# Mutating a nanobody against a Com family regulator

The target is a Com family DNA-binding transcriptional regulator from Chloroflexota, possibly one domain of it. Its site consists of an exposed strand and the surface around it.

Target sequence: MRIKLKIIPKPSEGTRTVIESKVSPIFRGDGESDYICGHCKAVLAEKIRRGQIKNIVVHCPKCGQYSEFP

Starting nanobody: QVQLQESGGGLVQAGGSLRLSCAASGRTSGLGLMGWFRQAPGKEREFVTAIIWRDGTANYADSVKGRFTISRDNAKNTAYLQMNSLKPEDTAVYYCAGGVGRGGRFNLDDLYWGQGTQVTVSS

Predicted complex (target, then binder):
Amino acid sequence: MRIKLKIIPKPSEGTRTVIESKVSPIFRGDGESDYICGHCKAVLAEKIRRGQIKNIVVHCPKCGQYSEFP
Amino acid sequence: QVQLQESGGGLVQAGGSLRLSCAASGRTSGLGLMGWFRQAPGKEREFVTAIIWRDGTANYADSVKGRFTISRDNAKNTAYLQMNSLKPEDTAVYYCAGGVGRGGRFNLDDLYWGQGTQVTVSS
Repeated sequence: MRIKLKIIPKPSEGTRTVIESKVSPIFRGDGESDYICGHCKAVLAEKIRRGQIKNIVVHCPKCGQYSEFP
Repeated sequence: QVQLQESGGGLVQAGGSLRLSCAASGRTSGLGLMGWFRQAPGKEREFVTAIIWRDGTANYADSVKGRFTISRDNAKNTAYLQMNSLKPEDTAVYYCAGGVGRGGRFNLDDLYWGQGTQVTVSS
């Protein structure tokens, strides 16, 4: 199952936890869902349980947009 | 610039408990993520848990949720992993990982790693 993440503006410094990497997927788990960038659809998180990742913003390595986990 | 020292592994019977520690030293300003990965023989290293230093938010792999608890001691720059209800499937080398960043931003390509500690769970 693929879930599209919500695109947000770049967070102000120190206001959010922002995770980045040069590779996608940034996260790999043992759950059931994949999460894709809301802009370019790159897989950012692979096999992540719904609700597993909270309060995290990812910086997409492909398009540079910022996405947040629900 | 950051060294992670792991401790607390060992041999335990199924259903038992262990507590792992990961102490950070060196240039620890900006340390804001700590967690564990594990690797069983013949398998890829897999995520276990992580904690965000700033707010204490913890994340757990499905395979350990409800059994493992990560916590932190900011004064000692140390993370702890309490492992309860251990199963033979939990047998692996456990690797502590730490992330240093600025302004709440962390690059997972630049994690610091501990040396690994063996956890063996017998039936």

All structures and outcomes here are computed predictions, not laboratory measurements. Numbering is sequential along each chain.

The nanobody's third binding loop, CDR3, pairs backbone to backbone with target Val18 and Glu20, while CDR2 and the framework reach target Asp30, Arg49 and Gln52. Each candidate mutates the best nanobody so far, the incumbent.

## Leu33 to Val, Gly103 to Asn, Phe106 to Tyr

What if CDR1 shrinks while CDR3 grows? The candidate comes out far behind in the prediction. Originally, Leu33 grazes target Ile19, Gly103 bonds to target Gly14 through the backbone, and Phe106 rests on target Thr17 and Ile19. The mutant has no reliable placement, leaving the cause open.

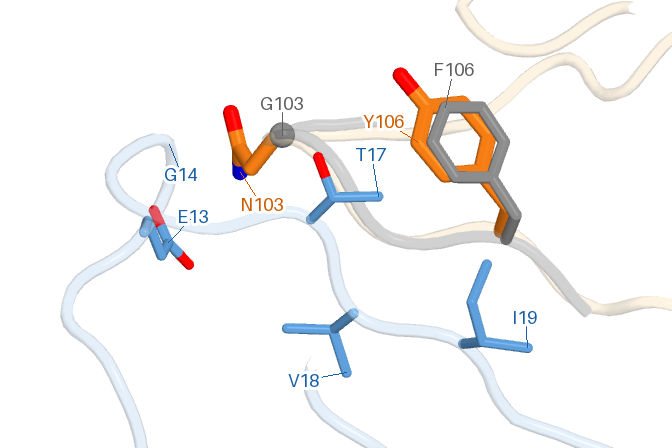
Phe106 to Tyr and Gly103 to Asn (old side chains gray, new orange) beside target Glu13, Gly14, Thr17 and Ile19 (blue). Only one of the repeated predictions is pictured each time, with dashes for its possible hydrogen bonds; the text counts only contacts that most of the models share.

## Gly99 to Leu, Gly103 to Asn, Gly104 to Asn

Can these CDR3 glycines take side chains? The change is predicted to be beneficial and becomes the incumbent. The asparagines keep the glycines' backbone bonds. Asn103 adds a hydrogen bond to target Glu13, and Asn104 adds bonds to target Thr17 and the Arg16 backbone.

Leu99 makes no lasting contact, and binder Ile52 leaves target Thr17. The new polar contacts plausibly explain the gain, though replacing glycines may also stiffen the loop.

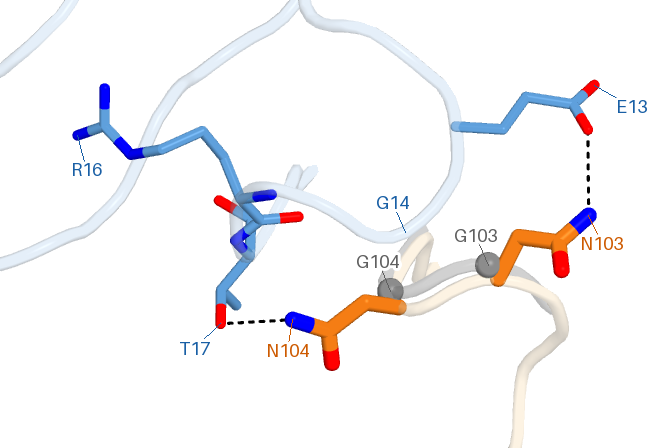
Gly103 and Gly104 to Asn beside target Glu13, Gly14, Arg16 and Thr17.

## Asn103 to His, Leu108 to Phe

Does CDR3 have room for more rings? The pair is predicted to be strongly deleterious, with no dependable binding mode. Leu108 normally nestles against target Ile19, Ile26 and Phe27, where phenylalanine may fit poorly. Histidine may also disturb the bond to target Glu13.

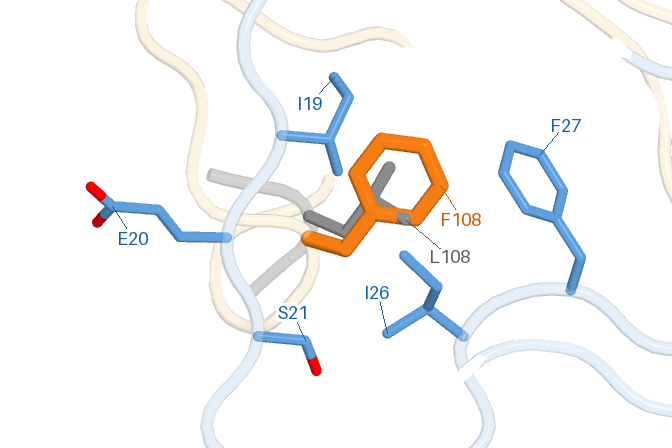
Leu108 to Phe beside target Ile19, Ile26 and Phe27.

## Asn103 to Leu, Asn104 to Glu, Asp109 to Ser

Are CDR3's polar residues exchangeable? This candidate falls far behind, its position uncertain. The replaced residues hydrogen-bond to target Glu13, Thr17 and Ser21, respectively. Leucine's side chain cannot do that, and the other mutations alter reach and charge.

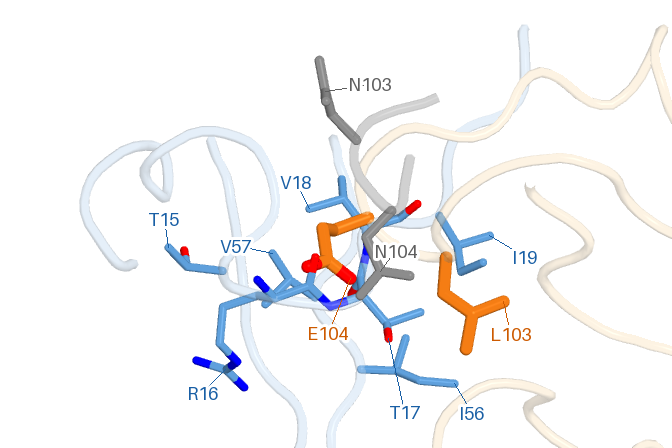
Asn104 to Glu and Asn103 to Leu, overlaid on the earlier pose, near target Arg16, Thr17 and Val18.

## Asn103 to Asp, Asn107 to Ser

How do an acid and a smaller residue fare in CDR3? The prediction puts them far behind. Asp103 trades the hydrogen bond to target Glu13 for a likely repulsion, and Ser107 only skims target Glu20, where asparagine packs. New CDR2 contacts with target Asn55 apparently cannot compensate.

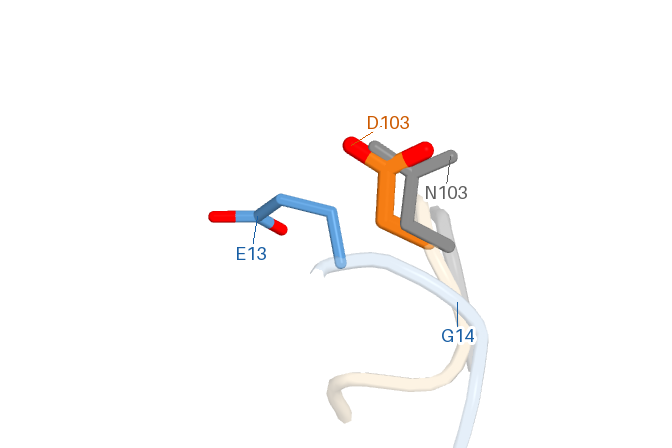
Asn103 to Asp beside target Glu13 and Gly14.

## Asn103 to Trp, Asp109 to Ala

What about nonpolar residues flanking the paired stretch? They are predicted to be highly deleterious. No clear complex emerges, perhaps because side-chain hydrogen bonds to target Glu13 and Ser21 are disrupted together.

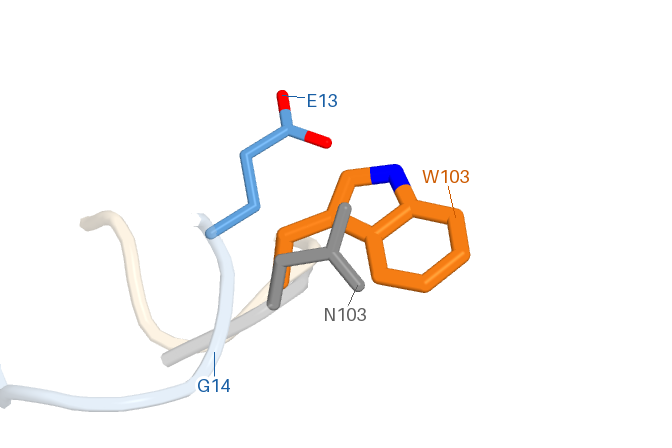
Asn103 to Trp beside target Glu13 and Gly14.

## Asn107 to Asp, Leu108 to Pro

Can the CDR3 residues facing target Glu20 change? The candidate lands far behind and cannot be placed reliably. Proline lacks the amide hydrogen used in strand pairing, and aspartate would put negative charge where Asn107 touches that glutamate.

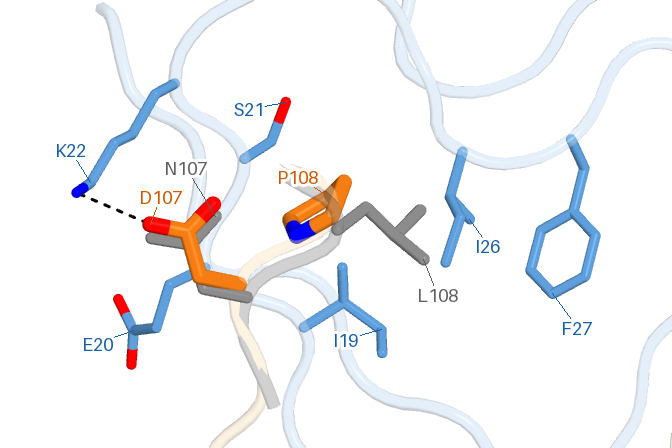
Leu108 to Pro and Asn107 to Asp beside target Ile19, Glu20 and Phe27.

## Leu33 to Val, Arg54 to Asn, Arg105 to Phe

What follows from a mutation in every CDR? The predicted effect is strongly deleterious. Arg105 forms a salt bridge with target Glu20 and hydrogen bonds with target His59 and Tyr66, whereas phenylalanine only packs, against target Lys10, Val18 and Tyr66. That loss is a likely cause, although binder positions 33 and 54 also lose faint contacts.

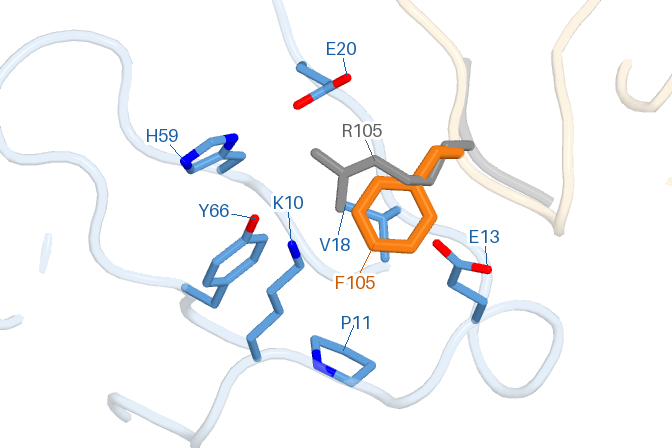
Arg105 to Phe among target Lys10, Val18, Glu20, His59 and Tyr66.

## Trp53 to Leu, Phe106 to Tyr

What about a smaller CDR2 residue and an extra CDR3 hydroxyl? This candidate comes out ahead in the prediction and is the new incumbent. Neither residue at binder position 53 steadily touches the target, and Tyr106 repeats phenylalanine's contacts, so direct contacts do not explain the gain.

Elsewhere, binder Leu33, Ile52 and Thr57 gain packing against target Ile19, Asn55 and Lys54, respectively, while binder Asn104 loses its bonds to target Arg16 and Thr17. The nanobody may settle a little differently.

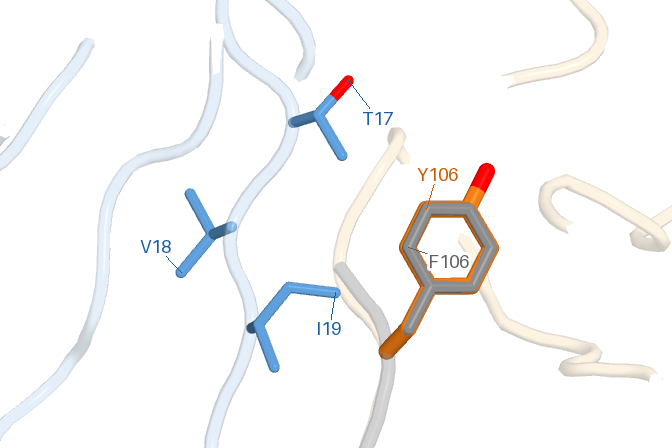
Phe106 to Tyr beside target Thr17, Val18 and Ile19.

## Thr57 to Gln, Asp109 to Ser

Will other polar residues serve here? These are predicted to be very deleterious, leaving the docking unresolved. Thr57 in CDR2 bonds to target Asn55, and Asp109 to target Ser21 and the Lys22 backbone. Such bonds probably depend on side-chain reach.

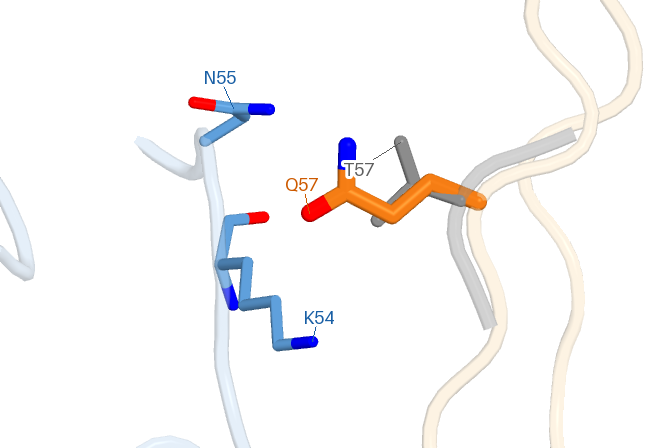
Thr57 to Gln beside target Lys54 and Asn55.

## Arg54 to Trp, Arg105 to Gly

Are these arginines dispensable? Without them, the design trails far behind and finds no convincing position. Arg54 in CDR2 bonds to the target Gly14 backbone, and glycine at 105 has nothing to offer target Glu20, His59 or Tyr66. Either loss could matter.

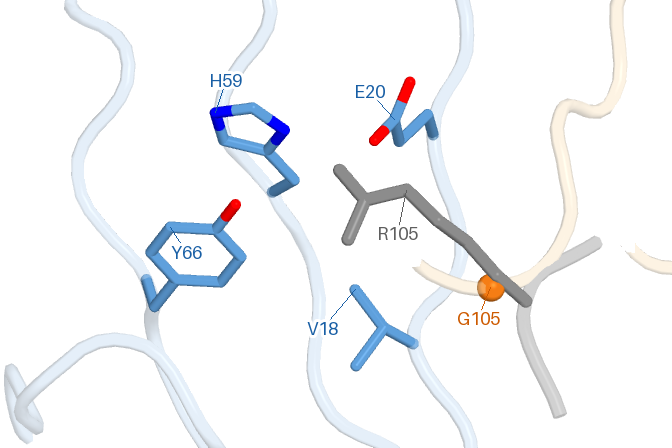
Arg105 to Gly beside target Val18, Glu20, His59 and Tyr66.

## Ile52 to Gly, Tyr106 to Phe, Leu108 to Ile

Can the hydrophobic contacts be rearranged? The result is predicted to be strongly deleterious. Gly52 gives up CDR2 packing on target Thr17, Asn55 and Ile56, and Ile108 keeps target Ile19 and Phe27 but misses Ile26. Phe106 retains tyrosine's contacts, so thinner packing at the other positions is the likelier explanation.

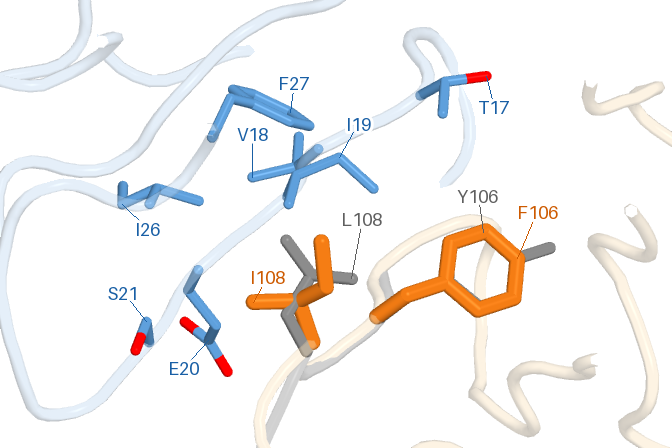
Leu108 to Ile and Tyr106 to Phe beside target Thr17, Ile19, Ile26 and Phe27.

## Asn59 to Val, Leu99 to Gln

What if CDR2 loses an amide and CDR3 gains one? The candidate finishes far behind, without a trustworthy complex. Valine cannot reproduce Asn59's hydrogen bond to target Gln52. Leu99 only brushes target Ile19, but may help shape its own loop.

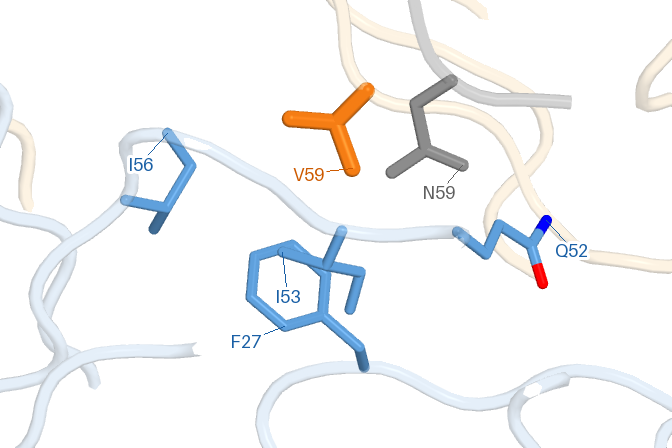
Asn59 to Val near target Phe27, Gln52, Ile53 and Ile56.

## Leu99 to Ala, Leu108 to Glu

Can CDR3 give up its leucines? Doing so is predicted to be severely deleterious, and the binding mode becomes uncertain. Glu108 would press a charge against hydrophobic target Ile19, Ile26 and Phe27, probably costing more than Leu99's slight contact.

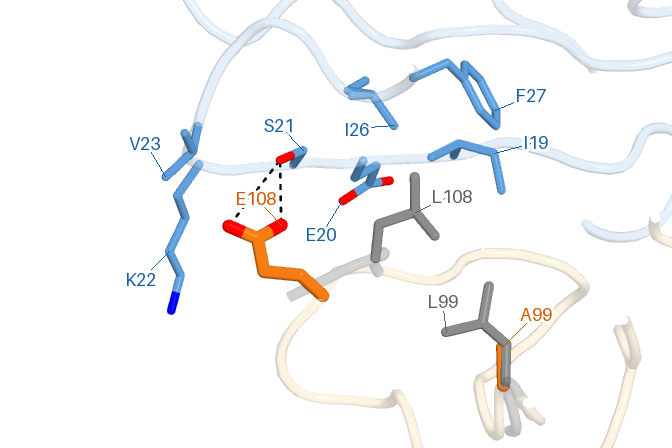
Leu108 to Glu and Leu99 to Ala near target Ile19, Ile26 and Phe27.

## Tyr106 to Asp, Leu108 to Phe

Could the aromatic ring move along CDR3? This arrangement comes out far behind, with no settled placement. Aspartate is a poor substitute for a ring lying on target Thr17 and Ile19, and phenylalanine may again misfit the leucine's patch.

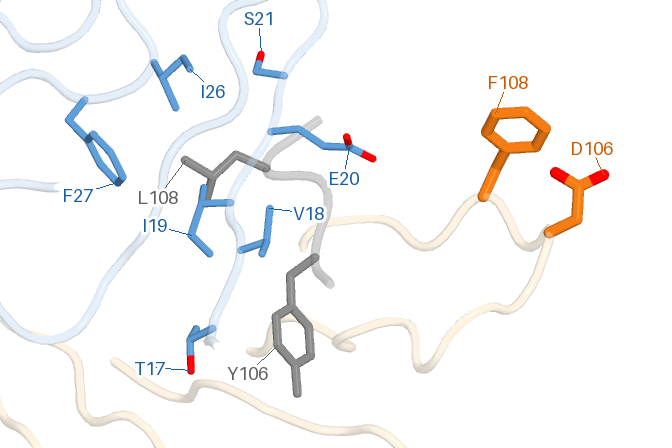
Leu108 to Phe and Tyr106 to Asp, overlaid on the earlier pose, near target Thr17, Ile19 and Phe27.

## Thr57 to Asn, Asn104 to Asp, Asn107 to Gln

How do modest polar swaps fare? Together they are predicted to be strongly deleterious. The original residues touch target Asn55, Gly14 and Glu20, respectively. With no reliable structure for the mutant, contacts cannot identify the cause.

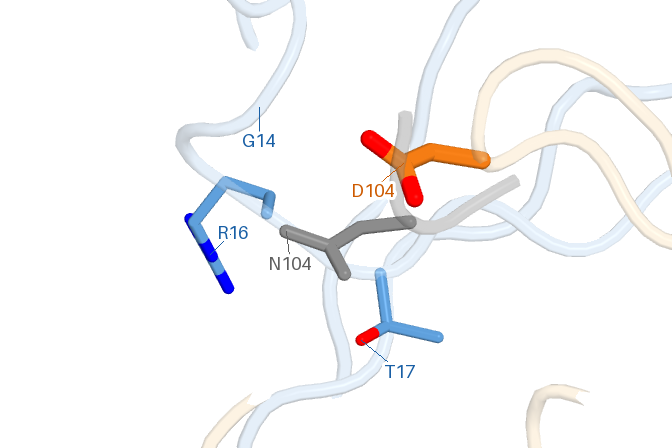
Asn104 to Asp beside target Gly14, Arg16 and Thr17.

## Arg105 to Phe, Tyr106 to Phe, Asp109 to Glu

Do paired phenylalanines and a longer acid suit CDR3? The prediction leaves them far behind. Phe106 and Glu109 preserve their predecessors' contacts, but Phe105 again loses the bonds to target Glu20, His59 and Tyr66, making it the leading suspect. Binder Leu108 also slips off target Phe27.

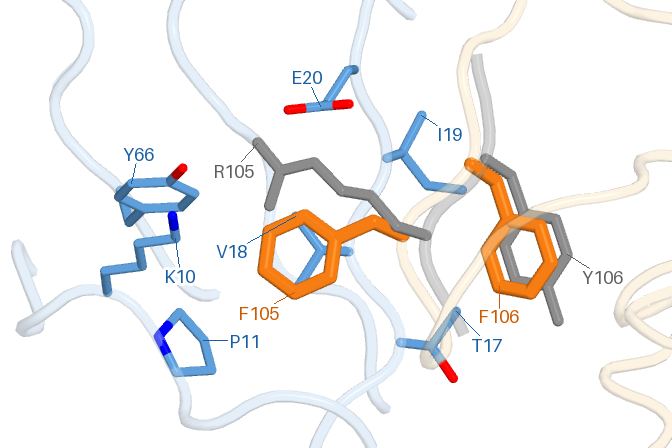
Arg105 and Tyr106 to Phe beside target Lys10, Ile19, Glu20 and Tyr66.

## Tyr106 to Ser, Asn107 to Lys

What about serine and lysine along the target strand? They are predicted to be highly deleterious, with no clear docking. Lysine might attract target Glu20, but serine removes the ring covering target Thr17 and Ile19, plausibly the larger effect.

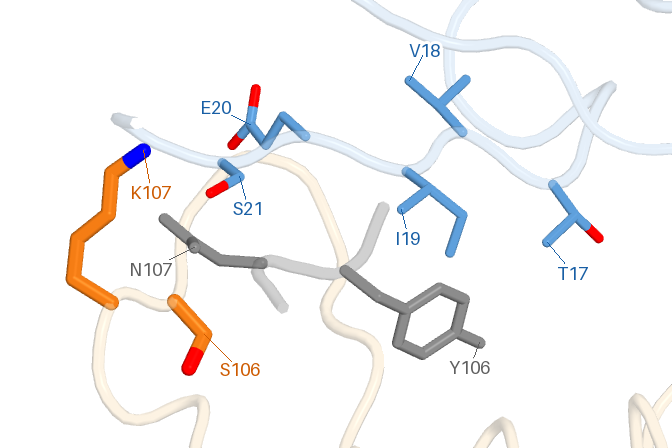
Tyr106 to Ser and Asn107 to Lys, overlaid on the earlier pose, near target Thr17, Ile19 and Glu20.

## The resulting design

The best design carries Trp53 to Leu, Gly99 to Leu, Gly103 to Asn, Gly104 to Asn and Phe106 to Tyr. It comes out far ahead of the start, with a confidently predicted interface.

Final sequence: QVQLQESGGGLVQAGGSLRLSCAASGRTSGLGLMGWFRQAPGKEREFVTAIILRDGTANYADSVKGRFTISRDNAKNTAYLQMNSLKPEDTAVYYCAGLVGRNNRYNLDDLYWGQGTQVTVSS

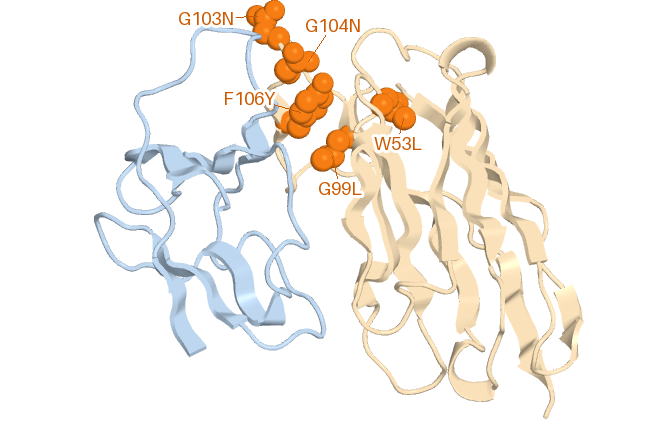
The final complex, with the target pale blue, the nanobody pale orange and mutated side chains as orange spheres.

## What this target wants

The predictions favor a CDR3 backbone paired with target Val18 and Glu20. Since mutations come in groups, individual preferences are inferences: asparagines at 103 and 104, arginine at 105 for target Glu20, His59 and Tyr66, an aromatic ring at 106, and leucine at 108 for target Ile19, Ile26 and Phe27. An acid at 109 reaches target Ser21 and Lys22.

In CDR2, they favor hydrophobic bulk at 52 and short hydrogen-bonding residues at 57 and 59. Framework Tyr60, Asp62 and Ser63 support the interface around target Asp30 and Arg49, but remain untested.

The predictions argue against negative charge beside target Glu13, proline or charge at binder position 108, and small replacements for the binder's Arg105 or Tyr106.